# Substitutions in a three-arginine site: a 69-residue minibinder against a DUF1508 domain-containing protein

One helical tyrosine, ringed by arginines, marks the site on the target studied here, a DUF1508 domain-containing protein from Streptomyces. The sequence shown may be a single domain of that protein.

Target sequence: MNHPRFLFVPRTDTETGTVSVVWRLLGANNRGLGQGWESQPGLVACRAAVETLREGMSRARPVVTVSETTGLWIWRLDLDGRSVALAGRSYQRQRECHYSLANFVKAVPAAQLAPGLVSLSARRMPHPPGDRPPSFLPEFPKTRTAGAGAR

Starting binder sequence: MKKEVKKKIADILFDLLLDAIENGDEKAAKKVAKAIYEFSKENKDIDFEYLGSDAYDYVKDYVEAEEAQ

Co-folded model of the target and the binder:
């Protein structure tokens, strides 16, 4: 049984060669609970983004939306007018999305921060879910809320 | 039984599980977790981990605790 933990994952932009870092929060069972809304210039900035999130959790505003094209639910967190976190996956029903968000919120203060950068591989993670994973930079409607209920 | 009906039944069972968890009703939560587990064994064409997501982790933890006795 692992502890909840923030991992810092490097990404290289294939066109520019620019290296950036995104955080991912894994649960005790290695389930991806959530990730940073945007990448950061490096490890120091990414760790600072996590600390800002932890300090601001009581002020964070959750936004739960549904895709009109897929019917899948996803959450994000906004803090001080900026999007800061995104769900680790999308969900078939609104209720599972809310439960996932609650688990993320509970895990953030308890999670340990990895000391450095890590590469994620299939051997370190559970098998991917059977649905399409969210992109590294997901497209959210900026001001839209859920329109029609799925399910 | 049609797959759509199985999914609807699974949705209901996960709602009952989450209700019990949110109310702190551990007895009810364990009973519903057992029901989900048994249903999943008889309906392997349904991906219960995908449908239940984090709620299915409760079911797996229940099964592990019961098998450890």
């Amino acid at each position: 049984m692992n502890h909840p933990r923030f991992l810092f994952v490097p990404r290289t932009d294939t066109e520019t060669g620019t290296v950036s870092v995104v955080w991912r929060l894994l649960g005790a069972n290695n389930r991806g609970l959530g990730q940073g809304w945007e990448s950061q210039p490096g490890l120091v900035a990414c760790r600072a983004a996590v600390e800002t999130l932890r300090e601001g959790m009581s002020r964070a505003r959750p936004v739960v939306t549904v895709s009109e094209t897929t019917g899948l639910w996803i959450w994000r967190l906004d803090l001080d007018g900026r999007s800061v976190a995104l769900a680790g996956r999308s969900y078939q029903r609104q209720r599972e999305c809310h439960y996932s968000l609650a688990n993320f919120v509970k895990a953030v203060p308890a999670a340990q921060l990895a000391p450095g950068l890590v590469s994620l591989s299939a051997r370190r993670m559970p098998h991917p879910p059977g649905d399409r994973p969210p992109s590294f930079l997901p497209e959210f409607p900026k001001t839209r809320t859920a329109g029609a209920g799925a399910r | 039984m049609k797959k759509e009906v199985k999914k609807k039944i699974a949705d209901i069972l996960f709602d009952l599980l989450l209700d019990a968890i949110e109310n702190g009703d551990e007895k009810a939560a364990k009973k519903v977790a057992k029901a989900i587990y048994e249903f999943s064994k008889e309906n392997k064409d349904i991906d219960f981990e995908y449908l239940g997501s984090d709620a299915y982790d409760y079911v797996k933890d229940y099964v592990e605790a019961e098998e450890a006795q």

The tyrosine is the target's Tyr99. On its helix lie Arg95, Glu96, Ser100 and Asn103; a neighboring loop supplies Arg89, Tyr91, Gln92 and Arg93, and a strand supplies Arg31. The site is thus strongly positive, with an aromatic patch in the middle. The starting binder is helical and meets it largely with acids. On its first helix, Asp11, Asp15, Asp19 and Glu22 form salt bridges with arginines, while Leu18 packs on Arg95 and Tyr99. On its later helices, Glu49, Asp54 and Asp57 pair with Arg31, Tyr50 lies against Arg89 and Gln92, and Ala55 rests on Tyr99.

Structures and binding effects alike are computed from models, and no experiment has yet tested them. Each variant below carries one substitution in the incumbent, the best design up to that point.

1. The first variant carries Y62V, on the binder's fourth helix. Its predicted engagement of the target intensifies, a plain gain, and it becomes the incumbent. Neither Tyr62 nor Val62 has a steady contact with the target. Elsewhere, two modeled salt bridges disappear, Asp11 with Arg151 and Asp54 with Arg31. Those losses would not suggest a gain, so the contacts leave this result unexplained.

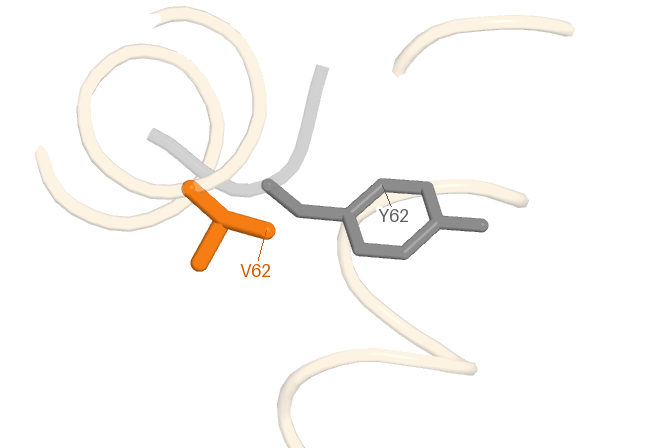
Close-up of Y62V, with the old side chain in gray and the new one in orange; no target residue, which would be blue, is close enough to be drawn. Each close-up shows one of several predicted models, with close polar atoms joined by dashes; some don't hold up in repeat predictions, and the text doesn't count them.

2. The next variant carries D15K, on the first helix. Think of it as a predicted downgrade to binding, and a large one; the incumbent stays. Asp15 forms salt bridges with the target's Arg93 and Arg95, and its backbone hydrogen-bonds to Arg95. With Lys15 the model finds no reliable placement for the binder, so no replacement contacts can be read. A likely reason is charge: lysine brings a positive group to a spot already occupied by two arginines.

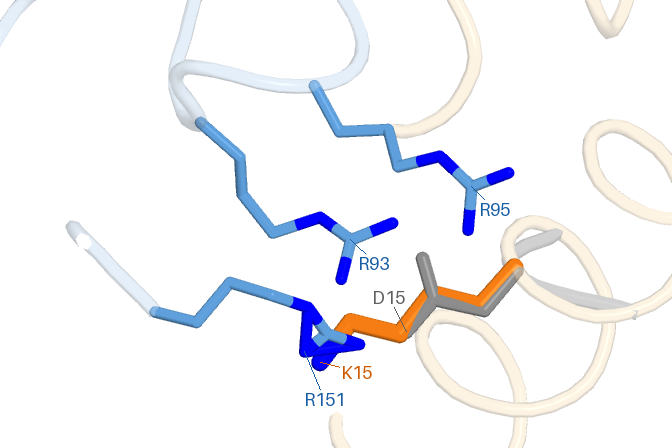
Close-up of D15K, the variant laid onto the earlier design's pose, with the target's Arg93, Arg95 and Arg151.

3. The substitution here is D54V, on the fourth helix. Versus the incumbent, this variant is probably the weaker binder by a plain margin, and it is set aside. Asp54 packs on the target's Tyr99 and Ser100. Val54 still packs on Tyr99, adds Tyr91 and Glu96, and gains a backbone hydrogen bond to Glu96. The whole pose shifts, however, and the binder's Glu49 loses its salt bridge with Arg31 while Tyr50 loses its backbone hydrogen bond to Arg89 and its packing there. The extra contacts at position 54 apparently do not repay those losses.

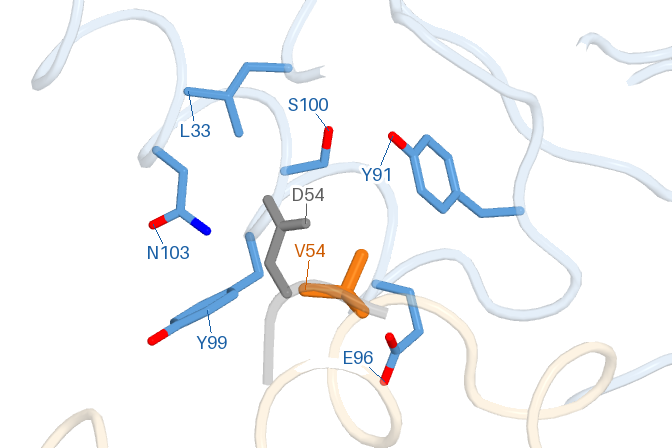
Close-up of D54V with the target's Leu33, Tyr91, Glu96, Tyr99, Ser100 and Asn103.

4. This variant carries D11Y, near the start of the first helix. The substitution is predicted to help binding, a plain improvement, and the variant becomes the incumbent. Asp11 packs on the target's Arg93, forms a salt bridge with it and makes a backbone hydrogen bond to it. Tyr11 retains only the packing. The gain may come from the larger aromatic side chain, which can offer a broad surface to arginine's long side chain and so make up for the lost charge pairing.

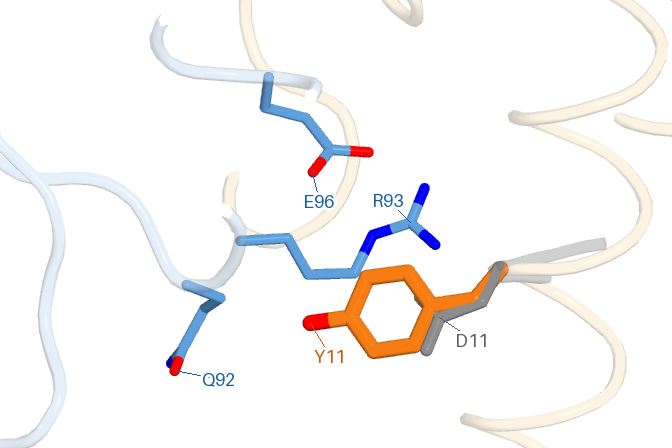
Close-up of D11Y with the target's Gln92, Arg93 and Glu96.

5. Next comes G52N, at the end of the third helix. If this substitution is made, binding is predicted to go down sharply, and the incumbent stays. Gly52 makes only a slight contact with the target's Glu96. With Asn52 the modeled complex has no dependable arrangement, so its contacts cannot be compared. Glycine has no side chain beyond a hydrogen, and the space beside Glu96 may be too tight for anything larger.

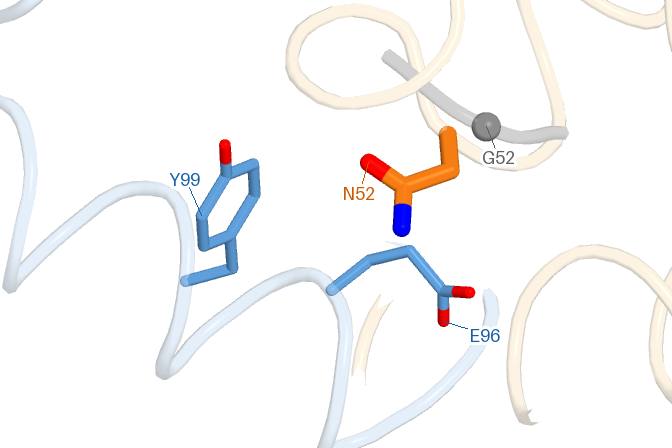
Close-up of G52N, the variant laid onto the earlier design's pose, with the target's Glu96 and Tyr99.

6. The substitution is I21T, on the first helix. Predicted engagement of the target wanes, plainly though not drastically, and the variant is not carried forward. Ile21 packs on the target's Tyr99, whereas Thr21 just grazes it. The binder's Tyr50 also loses its packing on Arg89. Threonine is smaller and more polar than isoleucine, which probably makes it a poorer partner for an aromatic ring.

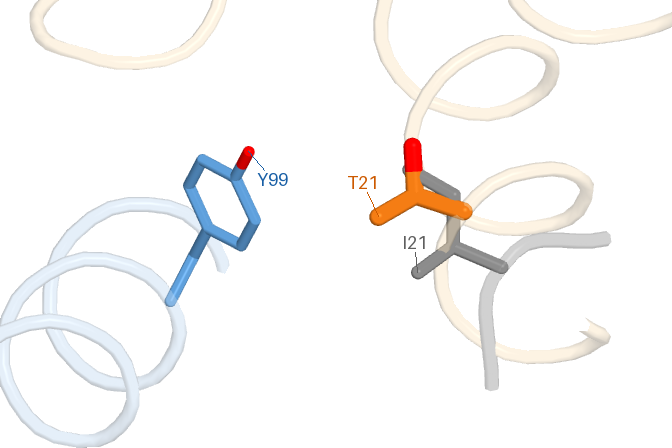
Close-up of I21T with the target's Tyr99.

7. This variant returns to position 15 with D15E. Think of it as another large downgrade to binding, as far as the model can tell; the incumbent stays. Asp15 again starts from salt bridges with Arg93 and Arg95 and a backbone hydrogen bond to Arg95. Glu15 has the same negative charge, yet the prediction yields no trustworthy pose. Charge alone therefore seems insufficient here, and glutamate's extra length may be what the site does not accommodate.

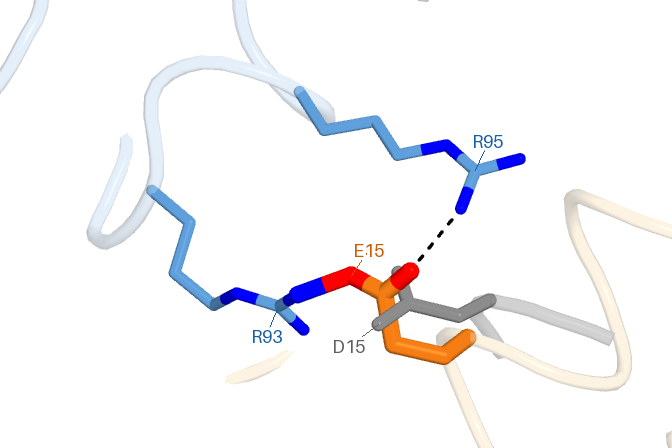
Close-up of D15E with the target's Arg93 and Arg95.

8. The substitution is L18T, one turn further along the first helix. Versus the incumbent, the variant is probably much the weaker binder, and it is dropped. Leu18 packs on the target's Arg95 and Tyr99; Thr18 holds on to Arg95 but loses Tyr99. Other contacts appear: Tyr11 hydrogen-bonds to Gln92 and packs on Glu96, and Ser53 makes a backbone hydrogen bond to Arg31. Tyr50 loses its hydrogen bond to Gln92. The new polar contacts evidently do not compensate, perhaps because threonine offers Tyr99 too little greasy surface.

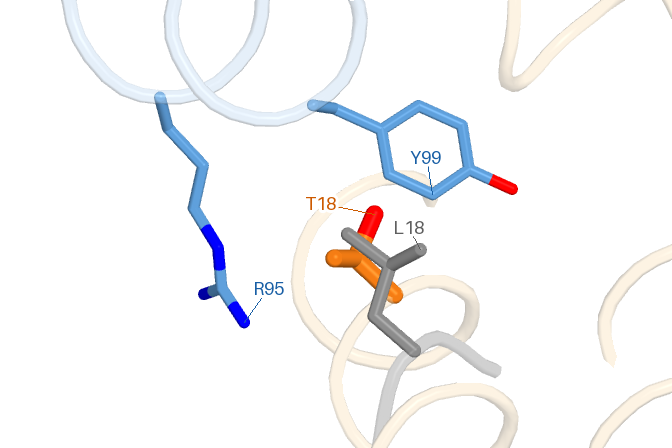
Close-up of L18T with the target's Arg95 and Tyr99.

9. Here the substitution is D47G, in the loop before the third helix. It is predicted to hurt binding, by a plain margin, and the incumbent stays. Neither Asp47 nor Gly47 touches the target steadily. The one recorded change is at the binder's Tyr50, which no longer packs on Arg89. That fits a weaker interface, but the contacts do not show how position 47 brings it about.

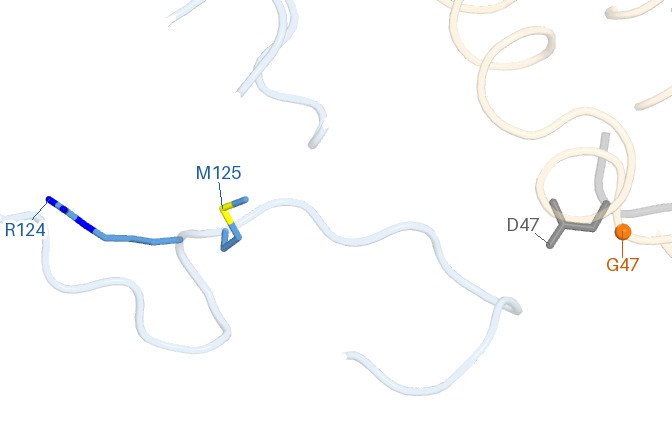
Close-up of D47G with the target's Arg124 and Met125.

10. This variant carries A55Q, on the fourth helix. With this substitution, binding is expected to go down by a large margin, and the variant is discarded. Ala55 packs directly on the target's Tyr99. Gln55 leaves the model without a convincing pose. Alanine is small and nonpolar, while glutamine is longer and polar, so crowding against Tyr99 is a reasonable inference.

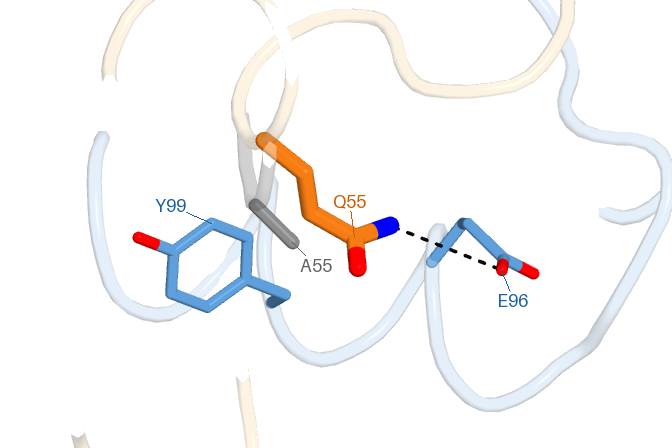
Close-up of A55Q with the target's Glu96 and Tyr99.

11. The substitution is D57Y, also on the fourth helix. Predicted engagement of the target intensifies, again a plain gain, and this variant becomes the incumbent. Asp57 hydrogen-bonds to the target's Asn29, and packs on and forms a salt bridge with Arg31. Tyr57 gives up both polar links but packs on Asn29 and Arg31 together. Nearby, Glu49 loses its salt bridge with Arg31, and Lys60 no longer sits close to that like-charged residue. The larger aromatic surface across two target residues may outweigh the lost charge pairing.

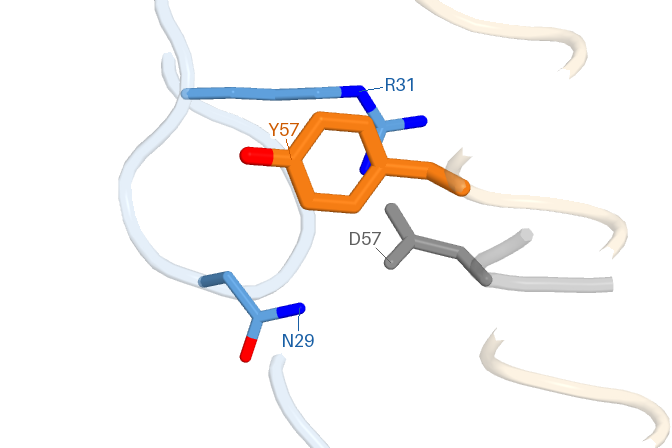
Close-up of D57Y with the target's Asn29 and Arg31.

12. Position 57 changes again, with Y57N. Think of this as a downgrade to binding, predicted to be large; the incumbent keeps Tyr57. Where Tyr57 packs on both Asn29 and Arg31, Asn57 packs on Arg31 alone. Lys60 returns to the neighborhood of Arg31, an unfavorable pairing of like charges, and Asp54 loses its salt bridge with that arginine, although Asp61 gains one. Asparagine has neither the ring of tyrosine nor the charge of aspartate, which probably leaves it poorly equipped here.

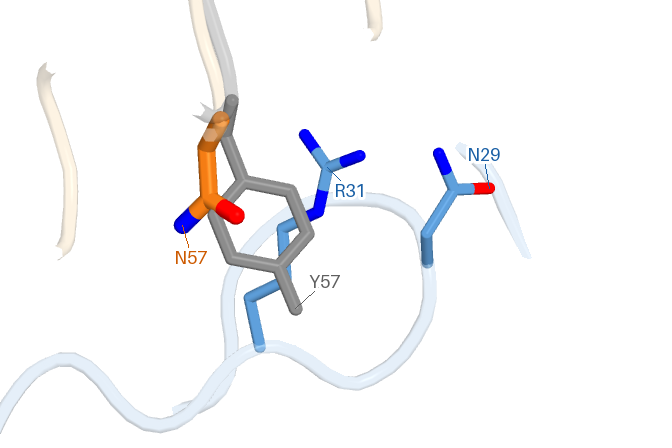
Close-up of Y57N with the target's Asn29 and Arg31.

13. This variant carries D54Y. Versus the incumbent, it is probably the weaker binder by a wide margin, and it goes no further. Asp54 now forms a salt bridge with the target's Arg31, packs on Tyr99 and hydrogen-bonds to Asn103. With Tyr54 the model gives no placement worth trusting. Tyrosine is much larger than aspartate and has no negative charge for Arg31, and either difference could be responsible.

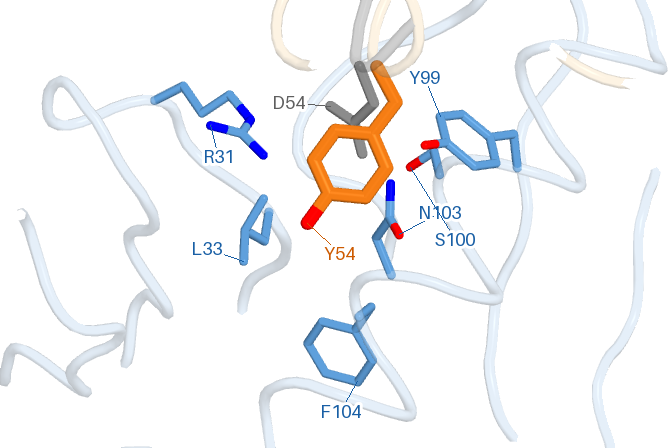
Close-up of D54Y, the variant laid onto the earlier design's pose, with the target's Arg31, Leu33, Tyr99, Ser100, Asn103 and Phe104.

14. The substitution is Y50E, on the third helix. It is predicted neither to help nor to hurt binding appreciably, and the incumbent retains Tyr50. Tyr50 packs on the target's Arg89 and Gln92 and makes a backbone hydrogen bond to Arg89. Glu50 preserves that backbone bond and the packing on Gln92, then exchanges packing on Arg89 for a salt bridge with it, and adds a hydrogen bond to Gln92. The pose shifts as well. An aromatic ring and a negative charge may simply be comparable partners for this arginine.

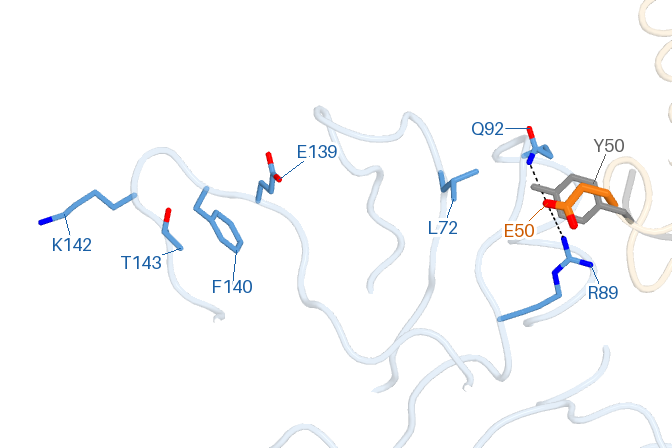
Close-up of Y50E with the target's Leu72, Arg89, Gln92, Glu139, Phe140, Lys142 and Thr143.

15. Next is E49P, one residue earlier on the same helix. If it is made, binding is predicted to go down by a large margin, and the incumbent stays. Both Glu49 and Pro49 make only a slight contact with the target's Arg89, so the local contacts do not account for the drop. Proline generally fits poorly inside a helix, and a disturbed binder backbone is one possible cause.

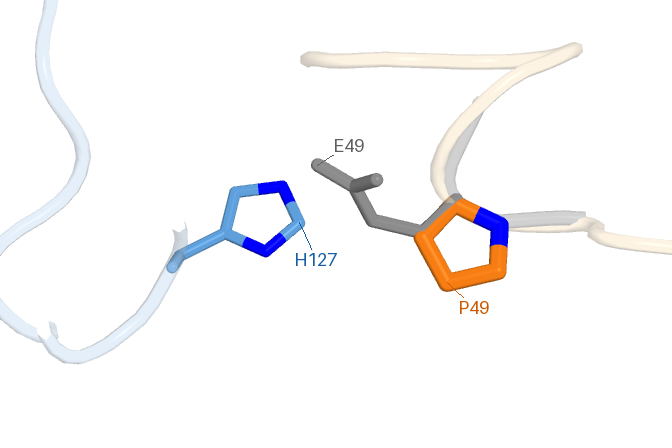
Close-up of E49P, the old binder laid onto the new pose, with the target's His127.

16. This variant carries D15W. Predicted engagement of the target wanes severely, and the incumbent keeps Asp15. That aspartate pairs with Arg93 and Arg95 and makes a backbone hydrogen bond to Arg95, despite sitting near the like-charged Glu96. Trp15 leaves the complex without a dependable pose. Tryptophan is bulky and uncharged, so it can neither pair with the two arginines nor take up as little room as aspartate.

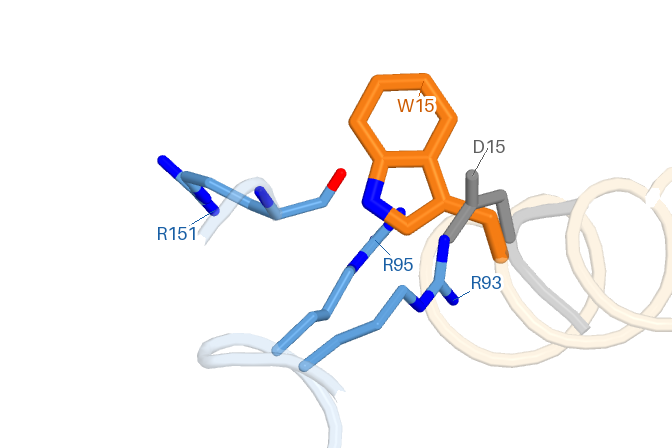
Close-up of D15W, the variant laid onto the earlier design's pose, with the target's Arg93, Arg95 and Arg151.

17. The substitution is D19R, on the first helix. Think of it as a plain downgrade to binding, again by prediction; it is not carried forward. Asp19 forms a salt bridge with the target's Arg95. Arg19 instead places a second positive charge near that residue, and the backbone hydrogen bond from the binder's Asp15 to Arg95 is lost too. Repulsion between like charges is the probable reason.

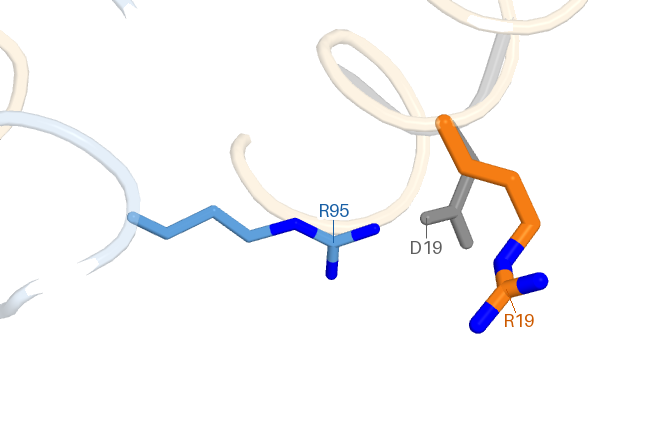
Close-up of D19R, the old binder laid onto the new pose, with the target's Arg95.

18. Here the substitution is K7R, near the beginning of the first helix. Versus the incumbent, the variant is probably an equally good binder, and the incumbent is retained. Lys7 has no steady contact with the target, while Arg7 forms a salt bridge with Asp131. The binder's Asp47 also comes to pack on Pro128. These added contacts bring no predicted benefit, and the contacts do not say why.

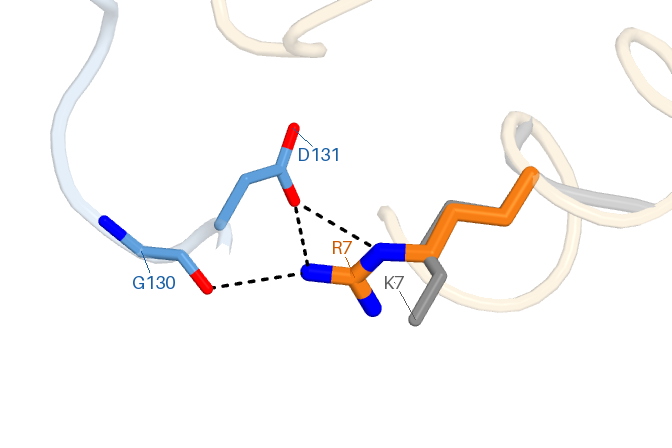
Close-up of K7R, the old binder laid onto the new pose, with the target's Gly130 and Asp131.

19. This variant carries Y11R. The substitution is predicted to hurt binding badly, and the incumbent stays. Tyr11 packs on the target's Arg93. Arg11 packs there as well and adds a hydrogen bond to Gln92, while the binder's Asp61 gains one to Asn29. On a count of contacts this looks favorable, but arginine sets a positive charge against another, which probably costs more than the hydrogen bonds return.

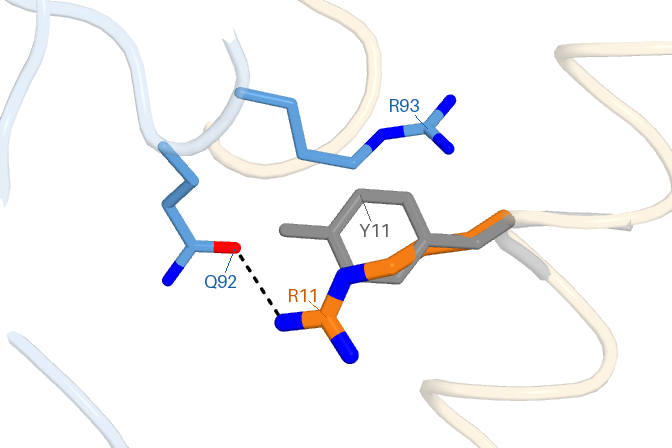
Close-up of Y11R, the old binder laid onto the new pose, with the target's Gln92 and Arg93.

The best design overall is therefore the variant from paragraph 11, which combines Y62V, D11Y and D57Y. It is predicted to bind far better than the starting design, and its modeled interface is confident.

Final binder sequence: MKKEVKKKIAYILFDLLLDAIENGDEKAAKKVAKAIYEFSKENKDIDFEYLGSDAYYYVKDVVEAEEAQ

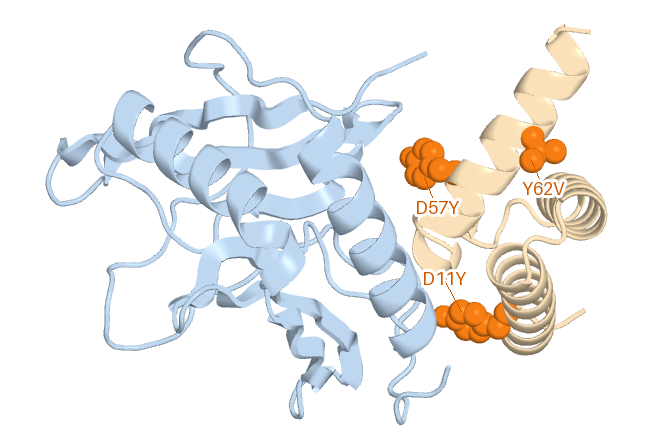
The whole final complex, with the target in pale blue, the binder in pale orange and the side chains that differ from the start as orange spheres.

**What this target wants from a binder**

The predictions favor a binder that answers the target's arginines with well-placed acids and covers its Tyr99 with small or greasy side chains. Position 15 is the most exacting: aspartate pairs with Arg93 and Arg95, and lysine, glutamate and tryptophan are all predicted to fail there by a wide margin. An acid also suits position 19, where arginine meets Arg95 with like charge. Glu22 pairs with Arg95 too, but remains untested by substitution. At position 54, aspartate is favored over both valine and tyrosine.

Around Tyr99, the predictions favor leucine at 18, isoleucine at 21 and alanine at 55. Threonine weakens the first two positions, and the longer, polar glutamine is unsuitable at the third. Glycine is preferred at 52, beside Glu96.

Acids are not the best answer to every arginine. Tyrosine is predicted to surpass aspartate at 11, against Arg93, and at 57, against Asn29 and Arg31. Arginine at 11 and asparagine at 57 both fare much worse. At 50, tyrosine and glutamate appear interchangeable.

Some effects lie outside the direct contacts. Valine at 62 is favored over tyrosine, and aspartate at 47 over glycine, for reasons the interface does not reveal; proline at 49 is best avoided. Above all, the predictions advise against adding positive charge beside Arg93 and Arg95, and against judging a variant by how many contacts it gains.